# Reshaping a minibinder against a DUF2493 protein

A methionine sits in a loop of the DUF2493 domain-containing protein from Actinomycetes, offering a greasy side chain just ahead of a strand with backbone groups available for hydrogen bonding. This site was the target for a 64-residue minibinder built from two helices. All structures and outcomes here were computed, and none was measured in an experiment.

Target sequence: MIPESFSHVVLVTGSRSWNDEKSMRETFNDAWRDWGPKNVTRPVLISGHCAEGADAMAERLWRAAGFGIRTFPAAWSAHGKRAGFQRNQEMVDAAQVFRGAGAQVLCTAFLDLCRKPGCPQRGREQLMPHTPGHFSHGAIHCRARARAAGIMTTNVIHPF

Starting binder: METEKERKARLFRAGVEQQARELREQVQLAKEQSERNGTDLERMLRALLRNFVRNVTVIAEYLA

A model of the two together, with the target as the first chain:
Amino acid sequence: MIPESFSHVVLVTGSRSWNDEKSMRETFNDAWRDWGPKNVTRPVLISGHCAEGADAMAERLWRAAGFGIRTFPAAWSAHGKRAGFQRNQEMVDAAQVFRGAGAQVLCTAFLDLCRKPGCPQRGREQLMPHTPGHFSHGAIHCRARARAAGIMTTNVIHPF
Amino acid sequence: METEKERKARLFRAGVEQQARELREQVQLAKEQSERNGTDLERMLRALLRNFVRNVTVIAEYLA
Repeated sequence: MIPESFSHVVLVTGSRSWNDEKSMRETFNDAWRDWGPKNVTRPVLISGHCAEGADAMAERLWRAAGFGIRTFPAAWSAHGKRAGFQRNQEMVDAAQVFRGAGAQVLCTAFLDLCRKPGCPQRGREQLMPHTPGHFSHGAIHCRARARAAGIMTTNVIHPF
Repeated sequence: METEKERKARLFRAGVEQQARELREQVQLAKEQSERNGTDLERMLRALLRNFVRNVTVIAEYLA
């Protein structure tokens, strides 16, 4: 059996509140331009399959373009809080398999800046979203795993 | 007691410094990938620089 191969992989992670479709389209267009559009013959998206936000938006855009998608939903009932971390590692592992087979891989993180008055995280040391809950923690973890694996990683920070 | 102008300047500096730290890390990874497997370093550096400039611009707008 010859393993499935892709020319290029986009590993997406990000906020469950991401709603900036224009920035996401520009990000994917930039990736195509950087890779050379004629070279992107078999692109695939790796997504955590969240029902909303960056995952859902990216999946919609890639489905509309007719490109391949590989989803990695978290097994919350089986693993509790660790399900998200395990899912993120599975996503990075899949990207590594495709990279080993010849694909160029980009991880892109879609992050909201916190604008809540009085939020203790706004003034600390980073201008990344640090709201309580799901998207800052999960996206940062996924990005950290991708960086540890040597995958080129970029951030897209939403202006408020 | 820190003024609002001083606070914004501190946050801008901190944000830019974080973006610069991340850029340095990503540049090192790009160099290693180029050496290891021949990936086009110029394209990777161009993408990293574009991303850096975009993010600093967003930080400036957020603090304006």

In the starting model, that methionine, Met152, lay against Met44 and Leu48 of the binder's second helix. The binder's Gln26, Asn51 and Asn55 hydrogen-bonded to the backbone of the target strand at Thr153 and Asn155, while Glu22 and Glu25 of the first helix formed salt bridges with the target's Arg143 and Arg147. A script chose the swaps, and each mutant was made from, and compared with, the best design so far.

1. For this binder, L11N+L48W was predicted to hinder binding severely. Leu11 had grazed the target's Leu127 and Leu48 had rested on its Met152, but the mutant could not be placed reliably on the target. Tryptophan may have been too bulky beside the methionine, though neither swap was tested alone. The starting design stayed.

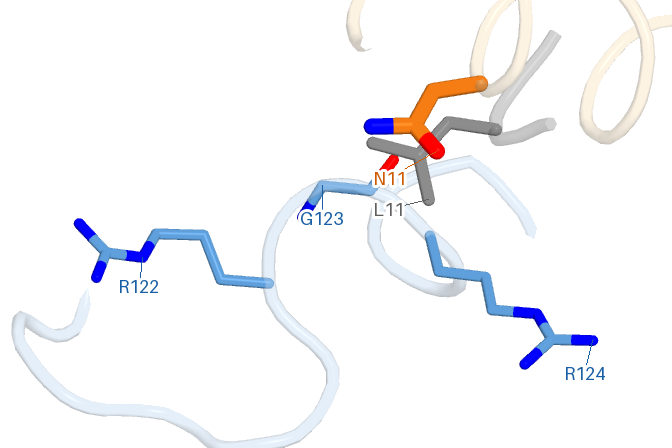
L11N, with the old side chain in gray, the new one in orange and the target's Arg122, Gly123 and Arg124 in blue. The close-ups each come from a single predicted structure, whose polar contacts are dashed; the text goes by what most predictions agree on, which may be fewer bonds.

2. When L11A+V58A was introduced, the prediction was looser binding, and the pair was dropped. Ala11 still brushed the target's Leu127, and Ala58, on the second helix, still met its Ile157 and Pro159. The smaller alanine probably covered that hydrophobic patch less well than valine. The binder's Arg54 also lost a hydrogen bond to the target's Ser23.

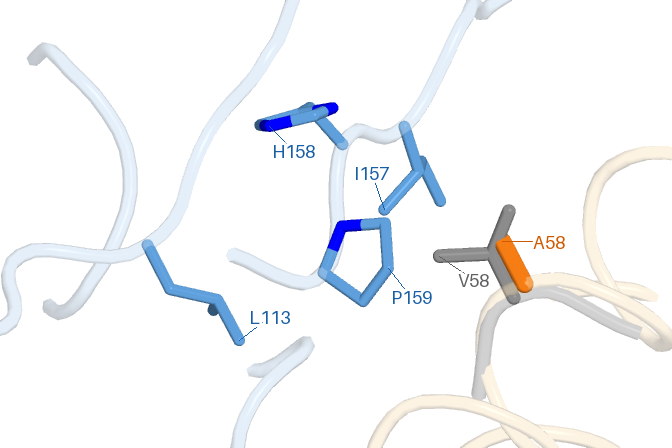
V58A beside the target's Leu113, Ile157, His158 and Pro159.

3. N37Y+E61Q: a far better binder in the prediction, and both swaps were carried forward. On the first helix, Asn37 had made no lasting contact, whereas Tyr37 lay against the target's Arg99. An aromatic ring suits arginine, whose flat, charged tip can stack on it. Glu61 had skimmed the target's Pro159, and Gln61 found no regular partner, making tyrosine the likelier contributor.

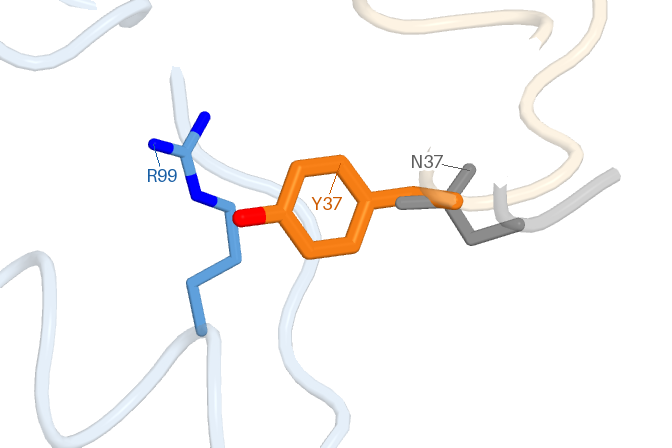
N37Y with the target's Arg99.

4. For R43N+L48Y, the computed verdict was an impaired binder. Arg43 had hydrogen-bonded to the target backbone at Trp35, and Asn43 did so at Asp34. Tyr48 kept leucine's contact with the target's Met152, reached Thr154 and bonded to the backbone of Thr153. The binder's Thr39, however, came away from the target's Gln104. The contacts did not clearly explain the decline, and neither swap was kept.

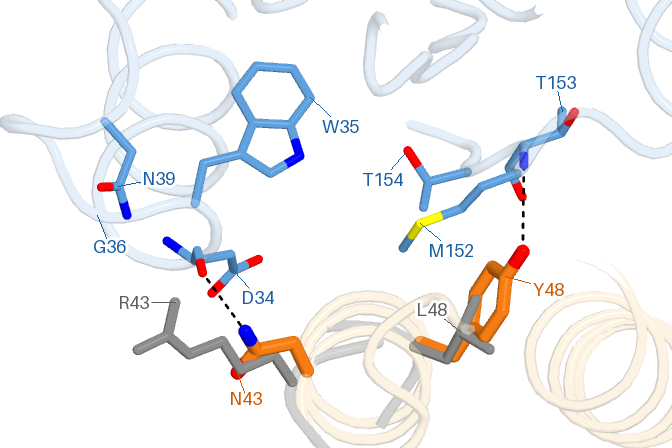
R43N+L48Y among target residues including Asp34, Trp35, Met152, Thr153 and Thr154.

5. According to the prediction, Q26D bound worse than the best design so far. Gln26 had leaned on the target's Thr153 and hydrogen-bonded to its backbone. Asp26, shorter and lacking an amide donor, formed a salt bridge with the target's Arg147 instead. The binder's Glu22 lost its own bridge to that arginine, so the swap seemingly traded a backbone bond for a reshuffling of charge partners.

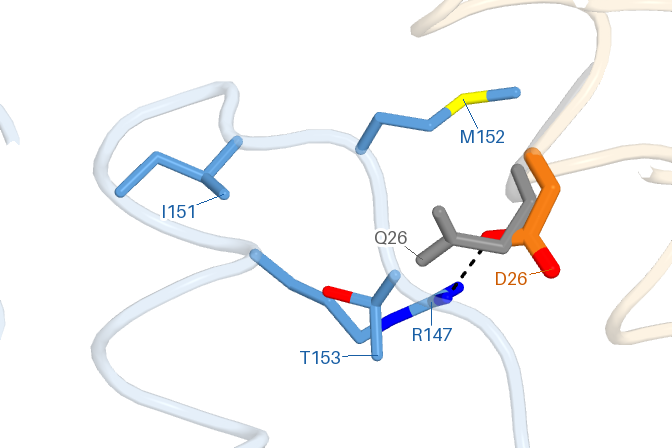
Q26D with the target's Arg147, Ile151, Met152 and Thr153.

6. M44F+V58L greatly hindered predicted binding. Met44 had touched the target's Met152, and Val58 its Ile157 and Pro159, but no trustworthy complex emerged for the mutant. Both replacements were hydrophobic and larger, which suggested crowding along the second helix without showing which was responsible.

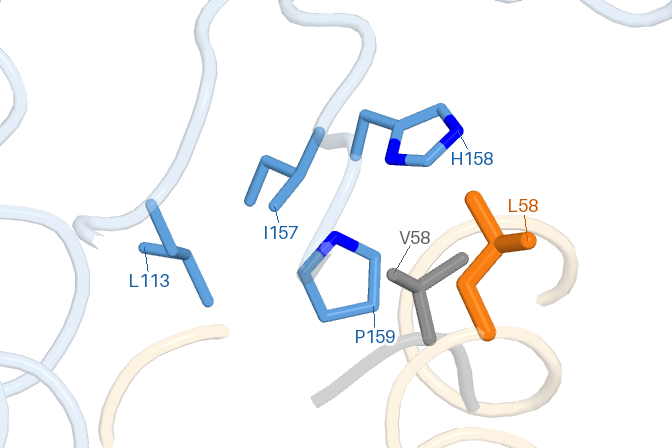
V58L near the target's Leu113, Ile157, His158 and Pro159.

7. With Y37G introduced, modelled binding became far looser. Glycine had no side chain to replace the ring against the target's Arg99, and the binder's Gln33 and Thr39 stopped resting on the target's Gly150 and Gln104, respectively. A new salt bridge from the binder's Arg7 to the target's Glu125 did not compensate. This single swap supported the value of Tyr37, which stayed, although glycine may also have loosened the helix.

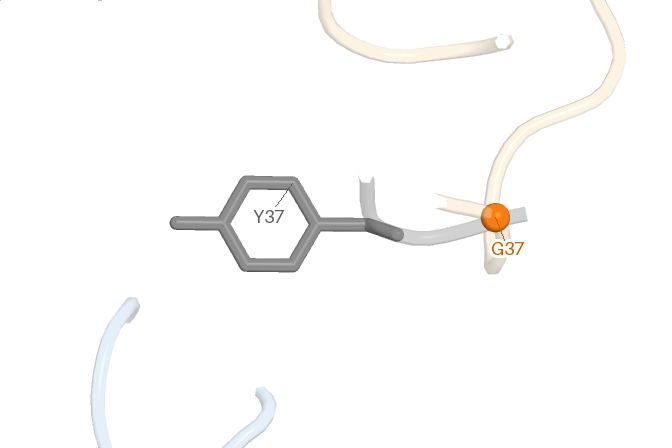
Y37G, with the old binder laid onto the new pose and no target residue near enough to draw.

8. G15F: essentially no change in predicted binding, so it was not adopted. Gly15, on the first helix, had had no consistent partner, while Phe15 reached the target's Leu127 and Ile157. Meanwhile, the binder's Val58 and Arg54 lost their contacts with Ile157. The ring may simply have taken over a surface that was already in use.

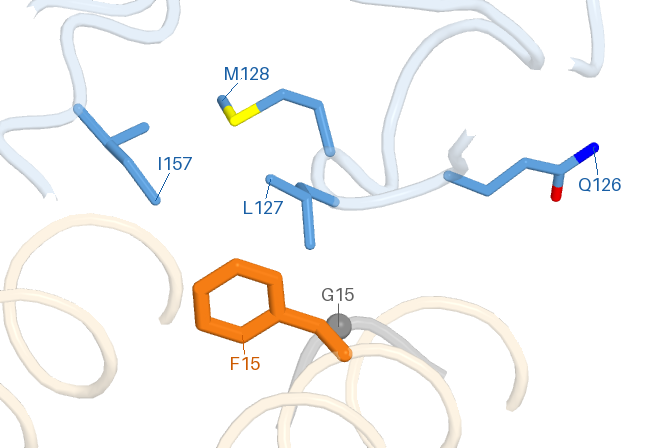
G15F with the target's Gln126, Leu127, Met128 and Ile157.

9. The predicted verdict on Q26L+N55F was a badly impaired binder. Gln26 had hydrogen-bonded to the target backbone at Thr153, and Asn55 at Asn155 and Ile157. The mutant had no dependable placement to inspect, but leucine and phenylalanine side chains cannot make such bonds, so both helices plausibly lost a hold on the strand.

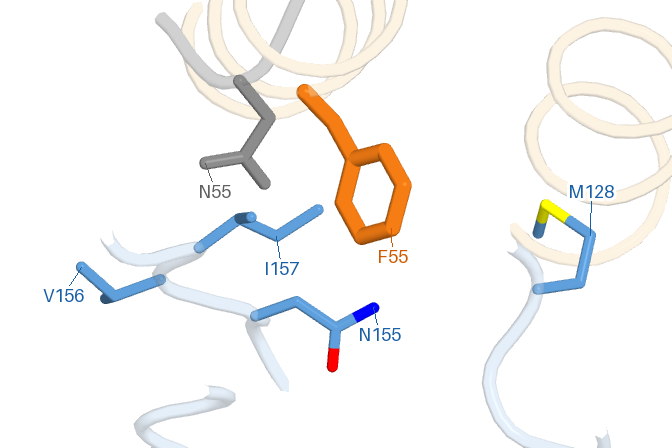
N55F beside the target's Met128, Asn155, Val156 and Ile157.

10. In the prediction, Q33E+V58A bound far worse than the best design so far. Gln33 had hydrogen-bonded to the target's Arg99 and the backbone of Gly150. Glu33 only grazed Arg99 and Met152, despite a charge that might have attracted the arginine, and the binder moved on the target. Ala58 retained valine's partners, Ile157 and Pro159. Both the missing amide donor and the smaller hydrophobic side chain could have contributed.

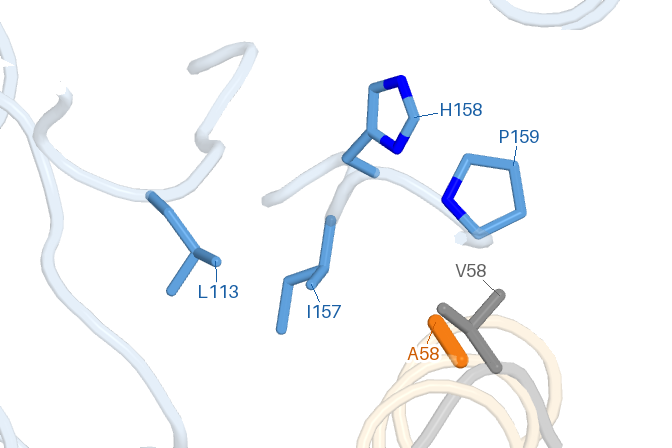
V58A with the target's Leu113, Ile157, His158 and Pro159.

11. On its own, V58F was computed to hinder binding greatly. Valine had fitted against the target's Ile157 and Pro159, whereas phenylalanine kept Ile157, left Pro159 and reached Leu113 and Met128. One helical turn away, the binder's Arg54 lost its hydrogen bonds to the target's Ser23 and Ile157 backbone. The ring appeared too large to fit without disturbing its neighbors.

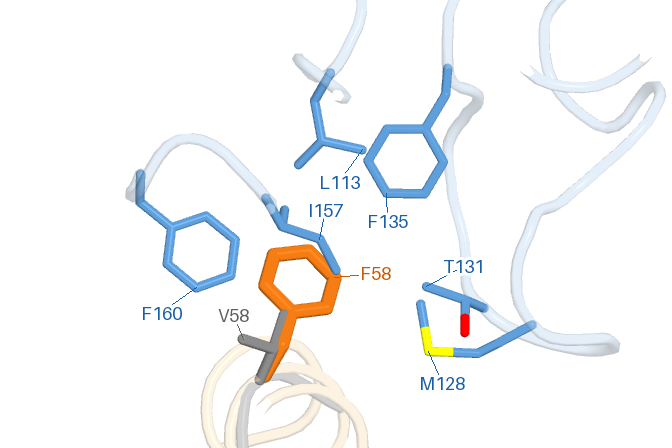
V58F, with the old binder laid onto the new pose, among target residues including Leu113, Met128, Phe135 and Ile157.

12. Introducing N51D+V58F gave much looser predicted binding. Asn51 had lain against the target's Thr154 and bonded to the backbone of Asn155, but Asp51 hardly reached either. Phe58 again left Pro159, meeting the target's Leu113, Met128, Phe135 and Ile157. The binder settled differently, parting its Tyr37 from Arg99 and its Met44 from Met152. Since V58F had been so costly alone, the share due to N51D remained unclear.

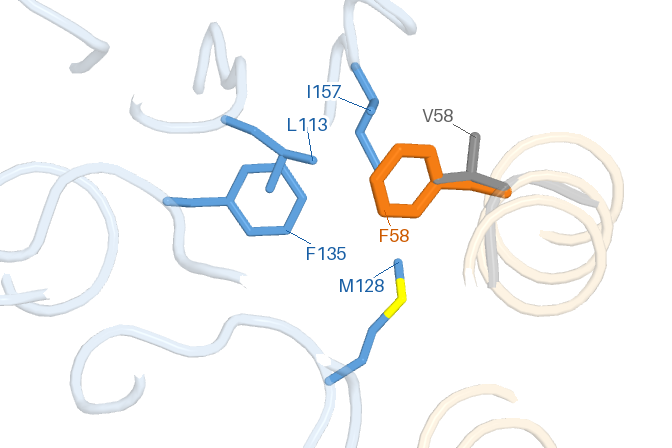
V58F, with the old binder laid onto the new pose, beside the target's Leu113, Met128, Phe135 and Ile157.

13. M44D: a better predicted binder, which became the best design so far. Asp44 sat against the target's Met152 as Met44 had, and the binder's Gln33 eased off the target's Gly150. These contacts did not explain the gain. Aspartate is no obvious partner for methionine, though its smaller size may have suited the space.

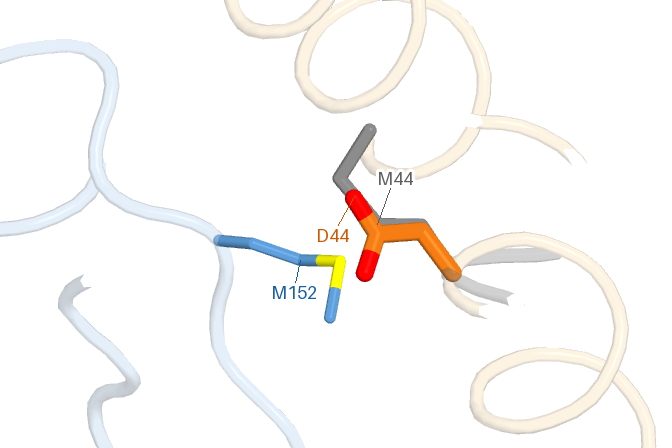
M44D next to the target's Met152.

14. For L11T+V58S, the modelled verdict was an impaired binder. Leu11, by then resting on the target's His130, gave way to a threonine that only brushed His130 and Thr131. Ser58 stayed against the target's Ile157 and added a hydrogen bond to its backbone, but lost Pro159. The new bond apparently did not repay the nonpolar contact given up at the two positions.

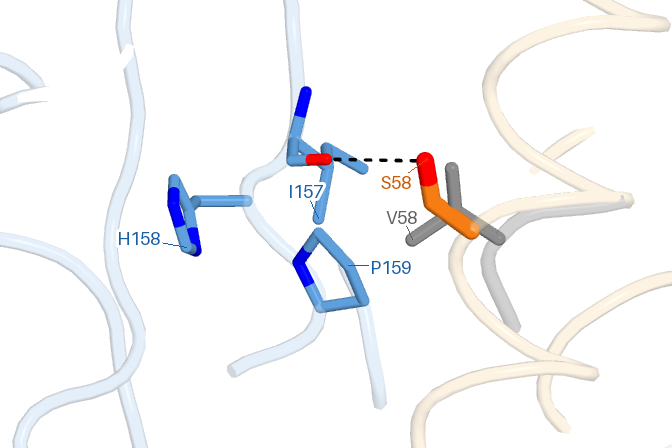
V58S with the target's Ile157, His158 and Pro159.

15. According to the prediction, R43Y+R54V bound far worse than the best design so far. Arg43 had lain along the target's Asp34 and bonded to its backbone, while Arg54 had only skimmed its Val156. The mutant yielded no reliable bound structure. Removing positive charge from a helix facing the target's Asp30 and Asp34 may have hurt, but the two swaps could not be separated.

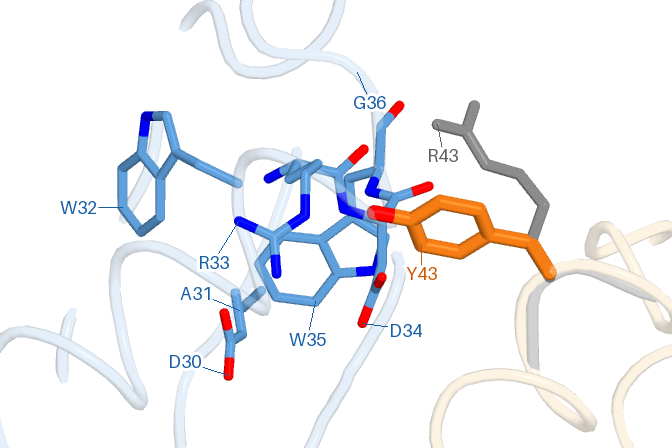
R43Y, with the mutant laid onto the earlier design's pose, beside the target's Asp30 through Gly36.

16. For this binder, N55Q+Y62F was predicted to hinder binding severely. Gln55 kept asparagine's contacts with the target's Asn155 and Ile157 and added a bond to the Ile157 backbone. Phe62, like tyrosine, touched the target's Leu113 and Phe160. Farther off, the binder's Leu29 and Asp44 lost the target's Arg147 and Met152, respectively. The longer amide may have nudged the binder, but the local contacts did not account for so large a drop.

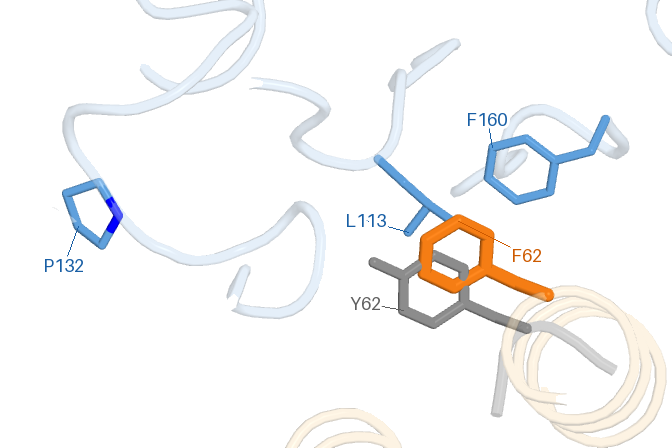
Y62F with the target's Leu113, Pro132 and Phe160.

17. When L11M+L29I was introduced, predicted binding tightened, and both swaps were kept. Leu29 had rested on the target's Arg147, while Ile29 also met Gly150, Ile151 and Met152. Position 11 exchanged the target's His130 for Glu125. Isoleucine branches closer to the backbone than leucine and may have fitted the methionine's loop more snugly, although Met11 could also have helped.

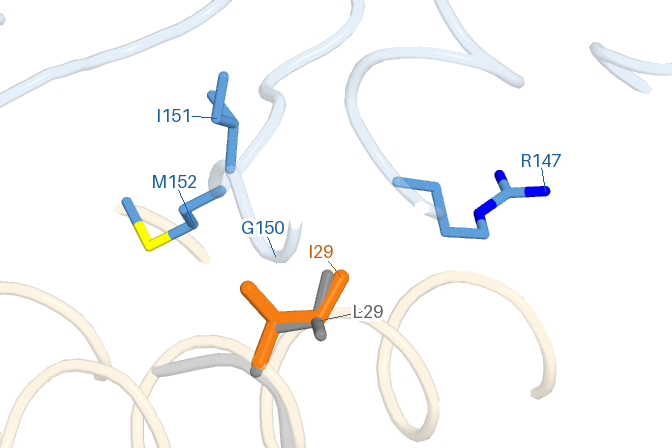
L29I with the target's Arg147, Gly150, Ile151 and Met152.

The best design overall carried L11M+L29I+N37Y+M44D+E61Q. It was predicted to bind far better than the start, with a confidently modelled interface.

Final binder: METEKERKARMFRAGVEQQARELREQVQIAKEQSERYGTDLERDLRALLRNFVRNVTVIAQYLA

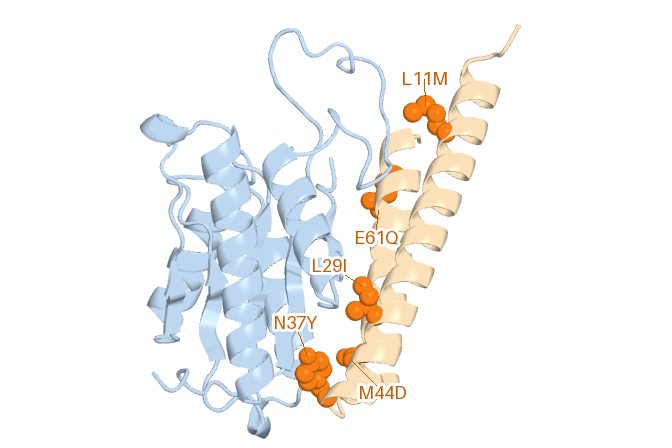
The whole final complex, with the target in pale blue, the binder in pale orange and side chains that differ from the start as orange spheres.

Against this target, the predictions favored amide side chains that hydrogen-bonded to the strand beginning at Thr153, a role filled by the binder's Gln26, Asn51 and Asn55. Another amide, Gln33, bonded to the target's Arg99. Every mutant that altered one of these fared worse, though only Gln26 was tested alone. Complementary charges flanked them, with the binder's Glu22 and Glu25 facing the target's Arg143 and Arg147, and the binder's Arg50 facing Asp30 and Asp34. Those three binder positions were never varied.

The predictions also favored particular shapes: tyrosine at binder position 37 against the target's Arg99, a compact valine at 58 against Ile157 and Pro159, and aspartate over methionine at 44 beside Met152. Isoleucine at 29, methionine at 11, leucine at 48 and the arginines at 43 and 54 had support only from paired swaps.

The clearest things to avoid were an aromatic ring at 58, glycine at 37 and aspartate at 26. Paired swaps also cautioned against shrinking Val58 or placing large rings beside the target's Met152. New contacts did little for predicted binding when they came at the expense of the binder's hold on the strand.